Design review of a minibinder against TusC

The binder covered a mostly helical surface of the sulfurtransferase complex subunit TusC, from a Gammaproteobacteria bacterium. Valines, an alanine and a phenylalanine lay along one target helix, with glutamates near both ends and a second helix and short strands alongside. The 64-residue minibinder met this surface mainly through two helices.

Target sequence: METKRILFLLRHSPYGSNRAVEAAESALVAGVFEQEVSVLFKDDGVWQLVSAQDGHALGTRTVGKVLGALPEYDVEQLFVCESSLEARRLTAADLVLDAQPLGDAEQQALLARQHVVVSD

Starting binder sequence: SFTIYIDADELDYVELIKKLARKFKENLGNIDDITVKFDPADGSRREAVKRILRTIRRVLRILQ

Modelled complex:
């Protein structure tokens, strides 16, 4: 299996649907497959980095548990759209994971170097 | 086709994803022929397994 650079673009809130957790699961699987995985949180996806813990943790899916497993597979390139944070009045102190804020030019450069971009 | 056996007593959901994905990585491209069985039997995880297998198939298609 050839190694690809894959960006997972997470744009949806963790609330009200399974989109966010399914995208995070795909990123984890790609990491297990030893791909070069990056994750960019944008728009309402930034709430995944702020989210209060889900109280249904017994055997159920949570975005936080899936994202927390990513470093085990060298998936440490987590990015967050700076303007999406600013629009929601969020700062780095509000985040529960270390995601590097990127401006528009940095996001375009990130996207341009990917073999595949997968949106939630 | 082959069968994957999983020790259900010890796995949370994230560990299940990791184990299934690892088994599929080792067997590249044979996802439709795989049966997953738990030891001891655990029917409560059937829907989770179906969802995880669907995710793995999607990622494998991306990698083609």
């Amino acid at each position: 299996m050839e190694t690809k650079r894959i960006l997972f673009l997470l744009r949806h809130s963790p609330y009200g649907s399974n989109r966010a957790v399914e995208a995070a699961e795909s990123a984890l699987v790609a990491g297990v497959f030893e791909q070069e995985v990056s994750v960019l949180f944008k728009d309402d996806g930034v709430w995944q980095l702020v989210s209060a813990q889900d109280g249904h943790a017994l055997g159920t899916r949570t975005v936080g548990k899936v994202l927390g497993a990513l470093p085990e597979y060298d998936v440490e390139q987590l990015f967050v759209c700076e303007s999406s944070l600013e629009a929601r009045r969020l700062t780095a102190a509000d985040l529960v994971l270390d995601a590097q804020p990127l401006g528009d030019a940095e996001q375009q450069a990130l996207l341009a170097r990917q073999h595949v971009v997968v949106s939630d | 086709s082959f069968t994957i056996y999983i020790d259900a007593d010890e796995l949370d959901y994230v560990e299940l994803i990791k184990k299934l994905a690892r088994k599929f990585k080792e067997n590249l491209g044979n996802i439709d022929d795989i049966t997953v069985k738990f030891d001891p039997a655990d029917g409560s995880r059937r829907e989770a397994v179906k969802r995880i297998l669907r995710t793995i198939r999607r990622v494998l298609r991306i990698l083609q």

All structures and binding effects described here were predicted by computation, and none was measured. A script chose the edits and applied each set to the best design so far. Edited residues always belong to the binder, and their contact partners to the target.

1. The first mutant had tyrosine in place of Lys18, serine in place of Ala21 and methionine in place of Gln64. Lys18 had paired with target Glu72 and touched Tyr73, Ala21 had faced Val29 and Val32, and Gln64 had grazed Lys4. Predicted affinity was essentially unchanged, and the starting design stayed. Tyr18 lay against target Val32 and Tyr73, perhaps offsetting the lost salt bridge, while Ser21 lost Val29.

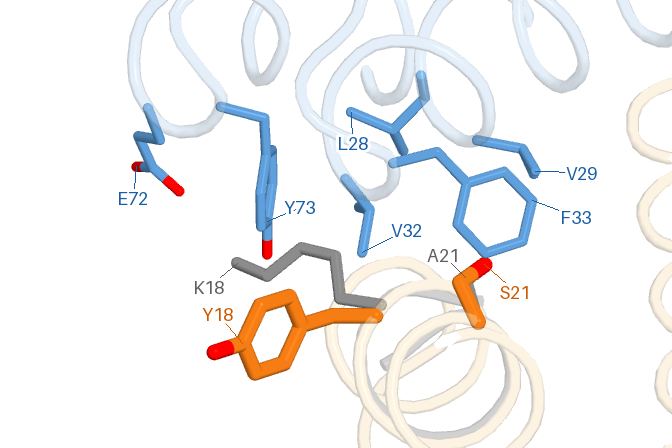
Tyrosine in place of Lys18 and serine in place of Ala21, with old side chains gray, new ones orange and target residues, including Val32, Glu72 and Tyr73, blue. These views use one predicted model apiece and draw its polar contacts as dashes; some don't hold up in repeat predictions, and the text doesn't count them.

2. Valine went in place of Lys25, lysine in place of Ile56 and valine in place of Leu63. All three old residues had touched target Phe33; Lys25 had also paired with Glu34, and Ile56 had met Val29. The mutant ranked far worse. It could not be placed reliably on the target, but a charge at the nonpolar site of Ile56 was a plausible cause.

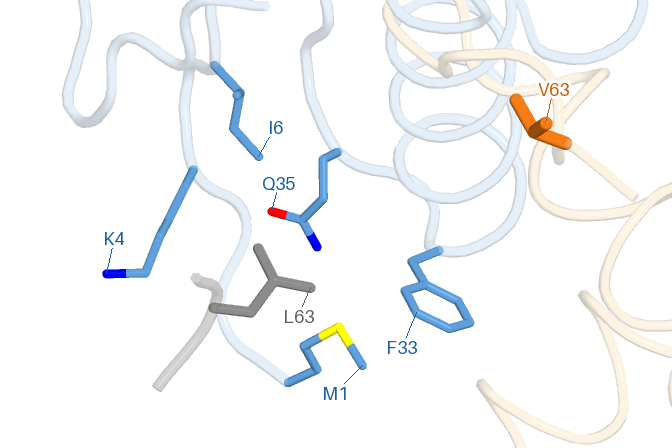
Valine in place of Leu63, overlaid on the earlier design's pose, near target Met1, Phe33 and Gln35.

3. This mutant carried arginine in place of Lys18, serine in place of Ala21 and leucine in place of Val59. Lys18 had met target Glu72 and Tyr73, Ala21 Val29 and Val32, and Val59 Ser26, Val29, Ala30 and Phe33. The modelled interface deteriorated. Arg18 made no salt bridge, Ser21 lost Val29, and Leu59 exchanged Ser26 for Phe8. Since Ser21 had been tolerated once, suspicion fell on the shape of leucine or the uncompensated loss at position 18.

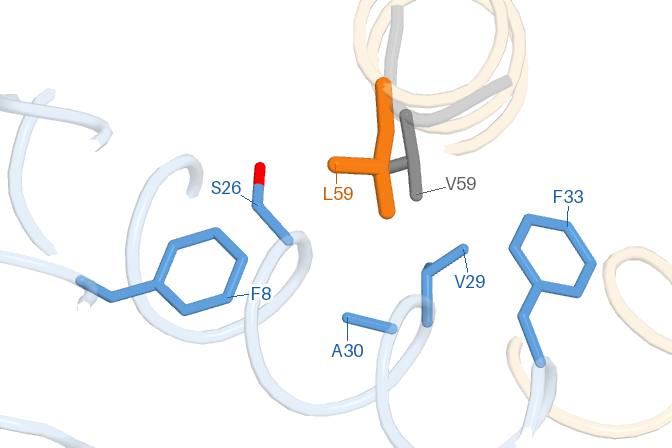
Leucine in place of Val59, among target Phe8, Ser26, Val29, Ala30 and Phe33.

4. The edits were asparagine in place of Asp12, valine in place of Ile62 and alanine in place of Leu63. Asp12 had paired with target Lys65 from a loop, Ile62 had touched Val116 and Val118, and Leu63 had met Met1, Phe33 and Gln35. The ranking hardly moved, and the edits were dropped. The salt bridge vanished, Val62 added Ile6, and Ala63 kept only Gln35, suggesting forgiving edges.

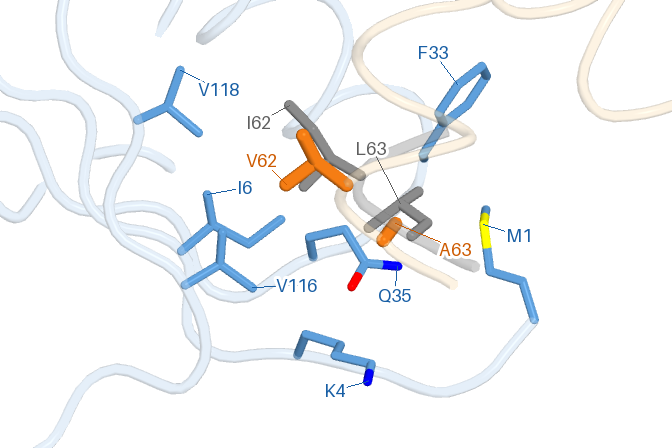
Alanine in place of Leu63 and valine in place of Ile62, near target Ile6, Gln35 and Val116.

5. Glutamate went in place of Tyr13, asparagine in place of Lys18, lysine in place of Arg51 and aspartate in place of Arg58. Tyr13 and Arg58 had hydrogen-bonded to target Glu25 and Ser26 respectively, Lys18 had paired with Glu72, and Arg51 had sat beside Arg61. The set was computed to be neutral and was not kept. Glu13 approached the like-charged target Glu25, but Lys51 formed a salt bridge with it, so gains and losses may have cancelled.

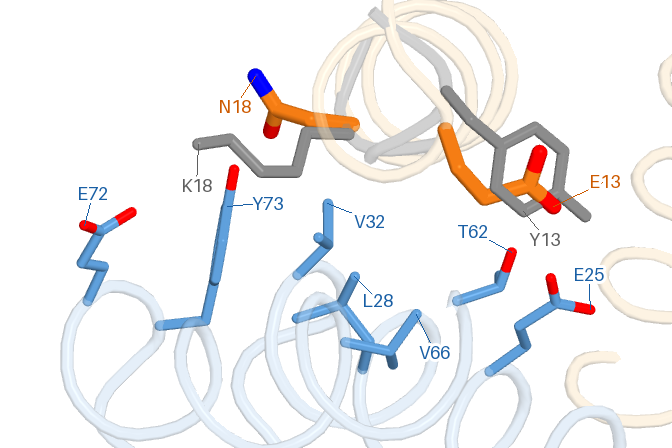
Glutamate in place of Tyr13 and asparagine in place of Lys18, near target Glu25, Thr62 and Tyr73.

6. Next came aspartate in place of Ala21, methionine in place of Lys25 and lysine in place of Leu60. Ala21 had faced target Val29 and Val32, and the other two had rested on Phe33. Predicted affinity decreased sharply. No dependable binding arrangement emerged; bringing two charged groups against a nonpolar patch probably cost too much in lost hydration.

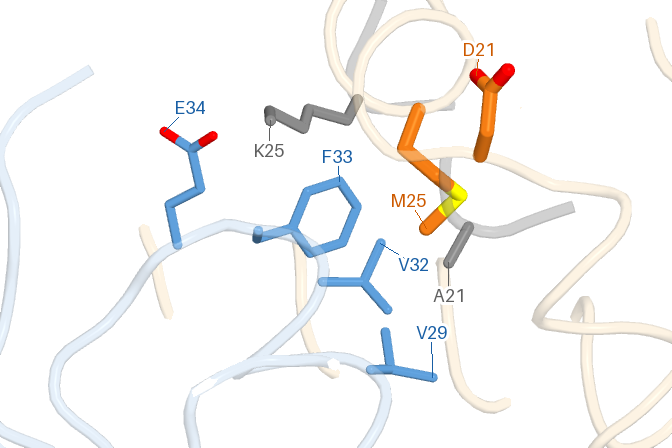
Methionine in place of Lys25 and aspartate in place of Ala21, near target Val29, Val32, Phe33 and Glu34.

7. This mutant had proline in place of both Tyr13 and Lys18, leucine in place of Val14 and tyrosine in place of Val59. The first-helix residues had reached target Glu25, Lys65 and Tyr73, among others, and Val59 had lain over Val29 and Ala30. The combination was computed to be strongly unfavorable. Its contacts were uncertain, but proline, lacking a backbone amide hydrogen, may have disrupted the helix, and tyrosine may have been too large.

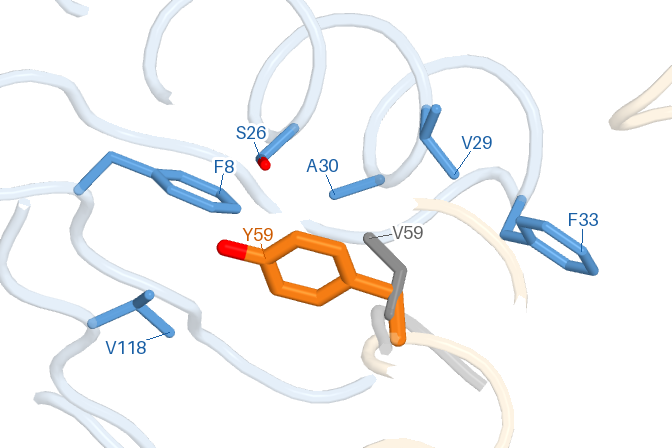
Tyrosine in place of Val59, near target Phe8, Ala30, Phe33 and Val118.

8. Valine went in place of Lys18, threonine in place of Asp39 and isoleucine in place of Val59. Lys18 had met target Glu72 and Tyr73, Asp39 had no lasting partner, and Val59 had touched Ser26, Val29, Ala30 and Phe33. The modelled interface improved, and all three edits were carried forward. Ile59 kept those partners and added Phe8, while Val18 met target Leu28, Val32 and Tyr73; Thr39 stayed out of contact. Fuller nonpolar packing was the likely reason. Unlike leucine, isoleucine extends valine while preserving its branch next to the backbone.

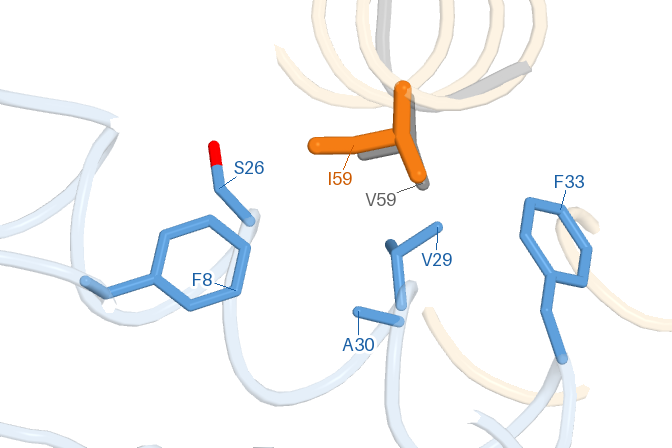
Isoleucine in place of Val59, among target Phe8, Ser26, Val29, Ala30 and Phe33.

9. The edits were histidine in place of Ile17, threonine in place of Ala21 and isoleucine in place of Arg51. In the best design so far, Ile17 touched target Glu25 and Leu28, Ala21 met Val29, Val32 and Phe33, and Arg51 paired with Glu25. This mutant ranked worse. His17 and Thr21 kept the same partners, whereas Ile51 lost the salt bridge. That loss, or added polarity against nonpolar target residues, could have been responsible.

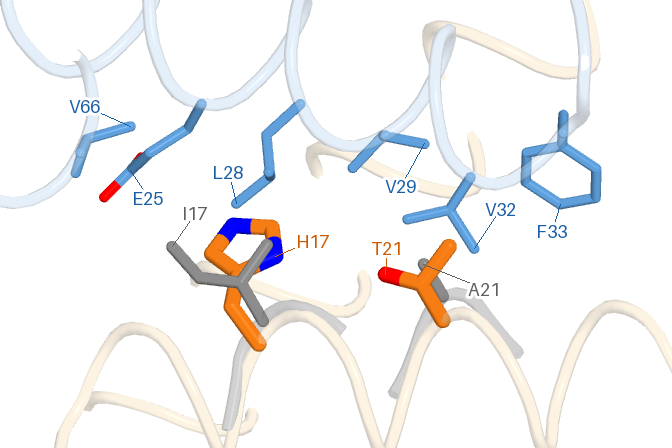
Threonine in place of Ala21 and histidine in place of Ile17, near target Glu25, Leu28, Val29 and Val32.

10. Methionine went in place of Arg51, alanine in place of Leu60 and leucine in place of Ile62. Arg51 had engaged target Glu22 and Glu25, Leu60 Phe33, and Ile62 Val116. Predicted affinity held about level, so nothing was adopted. Met51 lay against target Arg61, and the other two kept their partners. Neither the Arg51 salt bridge nor bulk at position 60 appeared essential.

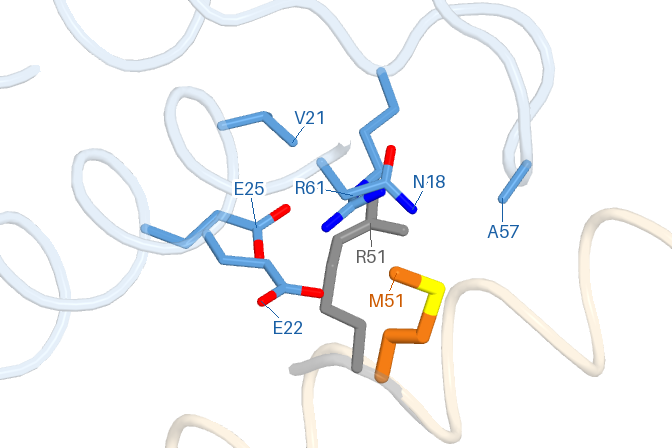
Methionine in place of Arg51, near target Glu22, Glu25 and Arg61.

11. This mutant carried glutamine in place of Ala21, leucine in place of Ile62 and phenylalanine in place of Leu63. Ala21 had faced target Val29, Val32 and Phe33, Ile62 Val116, and Leu63 Met1, Lys4, Phe33 and Gln35. It ranked far worse. No trustworthy complex was obtained. As Leu62 had just been tolerated, crowding by Gln21 or Phe63 seemed the likelier cause.

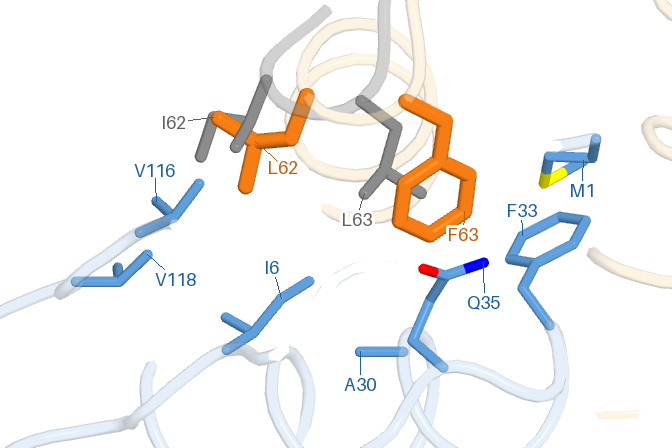
Phenylalanine in place of Leu63 and leucine in place of Ile62, near target Met1, Phe33 and Val116.

12. Leucine went in place of Ala21, tyrosine in place of Leu28 and glutamate in place of Thr55. Ala21 had met target Val29, Val32 and Phe33, binder Leu28 had touched Met1, and Thr55 had lain against Glu25 and Ser26. The modelled interface deteriorated greatly. Glu55 hydrogen-bonded to Ser26 but sat near the negative Glu22, Tyr28 lost Met1, and binder residues 21 and 59 both lost Phe33. Charge repulsion and wedging by Leu21 may both have contributed.

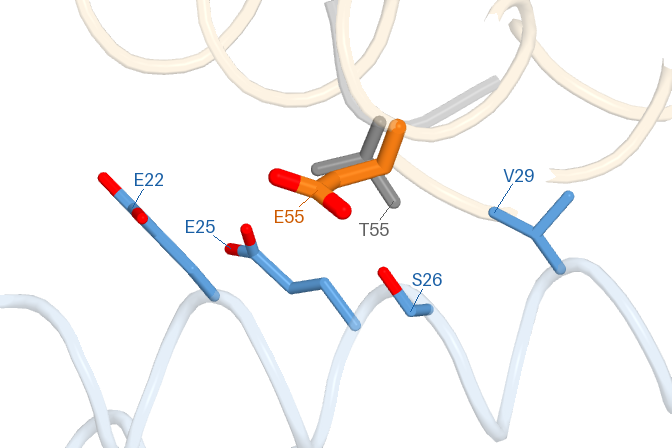
Glutamate in place of Thr55, near target Glu22, Glu25, Ser26 and Val29.

13. The edits were isoleucine in place of Leu28, valine in place of both Leu60 and Leu63, and glutamate in place of Ile62. The leucines had touched target Met1, Phe33 or both, and Ile62 had met Val116. The computed effect was negligible, and the edits were left behind. Glu62 traded Val116 for a backbone hydrogen bond with Lys4, Val63 lost Phe33 but bonded backbone to backbone with Glu2, and Ile28 gained Phe33. The binder's C-terminal end again seemed adaptable.

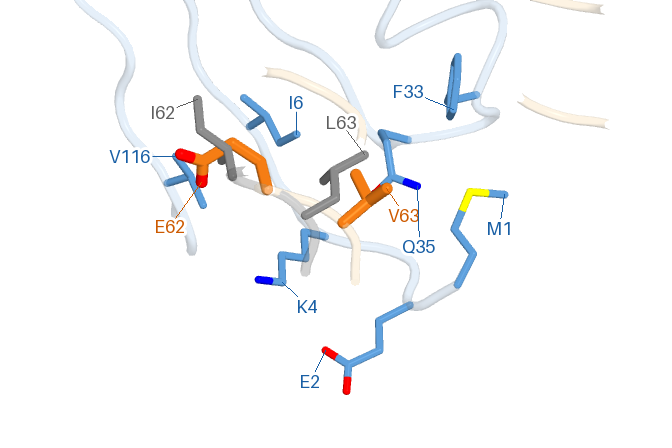
Valine in place of Leu63 and glutamate in place of Ile62, near target Glu2, Lys4 and Val116.

14. Threonine went in place of Val14, alanine in place of Arg22 and arginine in place of Leu28. Val14 had rested against target Lys65, Val66 and Ala69, Arg22 had skimmed Val32 and Tyr73, and binder Leu28 had met Met1. Predicted affinity decreased. Arg28 kept Met1 and Ala22 brushed Val32, but Thr14 made only faint contacts. Threonine resembles valine in shape, so its hydroxyl may have suited this site poorly.

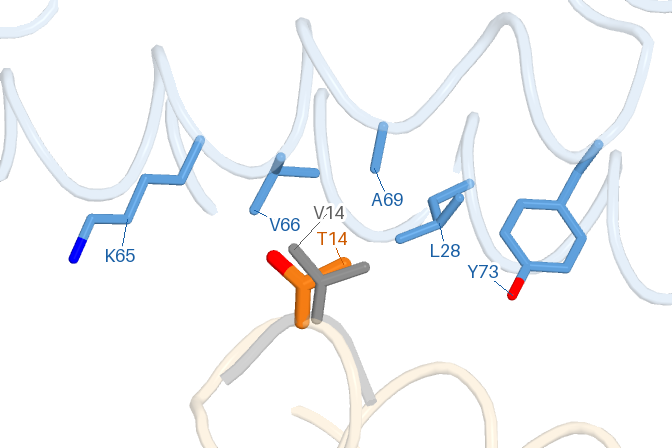
Threonine in place of Val14, near target Lys65, Val66 and Ala69.

15. This mutant had serine in place of Leu11, arginine in place of Lys25, valine in place of Thr55 and isoleucine in place of Leu63. Leu11 had lacked a stable partner, Lys25 had met target Phe33 and Glu34, Thr55 Glu25 and Ser26, and Leu63 Met1, Lys4, Phe33 and Gln35. The set was computed to be favorable, and all four edits were kept. Arg25 retained both partners and hydrogen-bonded to the Val32 backbone, while Val55 added Glu22 and Val29. These gains probably mattered most, since Ile63 merely lost Lys4 and Ser11 remained out of contact.

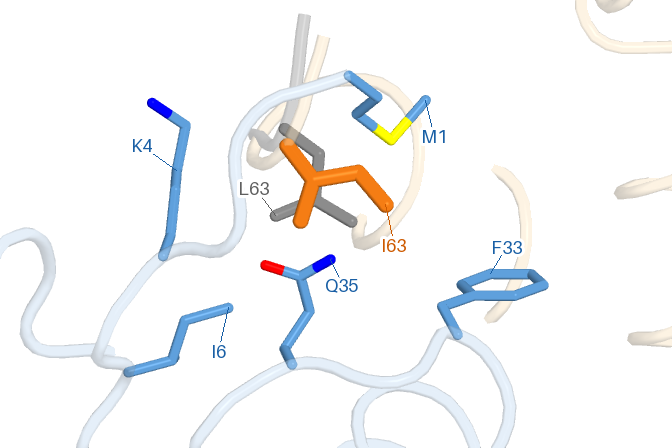
Isoleucine in place of Leu63, near target Met1, Lys4, Phe33 and Gln35.

16. Threonine went in place of Ile17, valine in place of Phe38 and isoleucine in place of Leu60. Ile17 had touched target Glu25 and Leu28, Leu60 had met Phe33, and Phe38, on a strand, had no regular partner. The mutant ranked worse. Thr17 lost Glu25, and although Ile60 kept Phe33, binder Ile56 and Ile59 lost it. Thinner packing was a likely cause, though the contacts could not reveal any effect of Val38 on the fold.

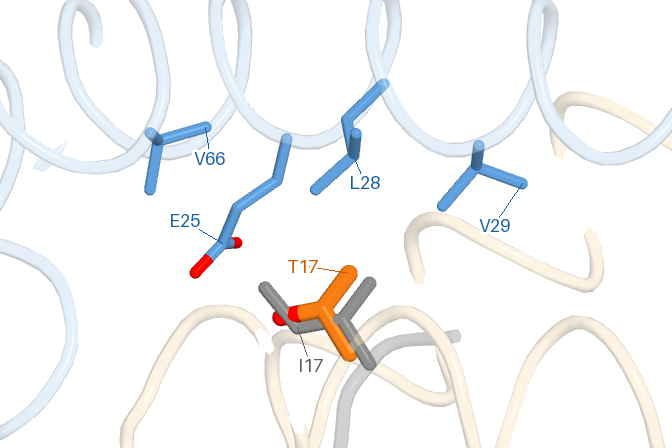
Threonine in place of Ile17, near target Glu25, Leu28, Val29 and Val66.

The best design overall was mutant 15, which ranked better than the start and had a confidently predicted interface. It carried Ser11, Val18, Arg25, Thr39, Val55, Ile59 and Ile63.

Final binder sequence: SFTIYIDADESDYVELIVKLARKFRENLGNIDDITVKFTPADGSRREAVKRILRVIRRILRIIQ

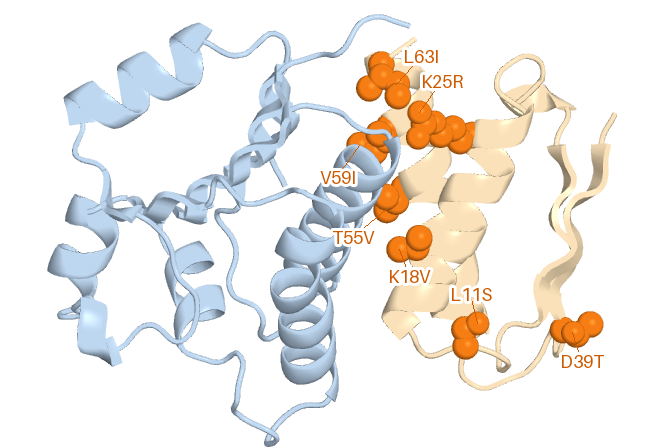
The final complex, with the target pale blue, the binder pale orange and side chains that differ from the start as orange spheres.

Because edits always came in groups, the preferences at single positions remained inferences. The predictions favored compact nonpolar side chains over target Leu28, Val29, Val32 and Phe33. On the binder's first helix, that meant isoleucine at 17, valine at 18 and a small alanine at 21, with valine at 14 against the neighboring target helix. On the second, it meant valine at 55 and isoleucine at 56 and 59, the last reaching target Phe8. At the rim, the predictions favored arginine at 25, facing target Glu34 and the Val32 backbone. Binder Tyr13, Arg51 and Arg54 engaged target Glu22 and Glu25, though the first two could be replaced in some combinations. Positions 60 and 63 accepted smaller nonpolar residues, and 62 even accepted glutamate.

The predictions argued against anything larger than serine at binder position 21, polar residues at 14 and 17, lysine at 56 or 60, glutamate at 55, aromatic rings at 59 or 63, and proline in the first helix.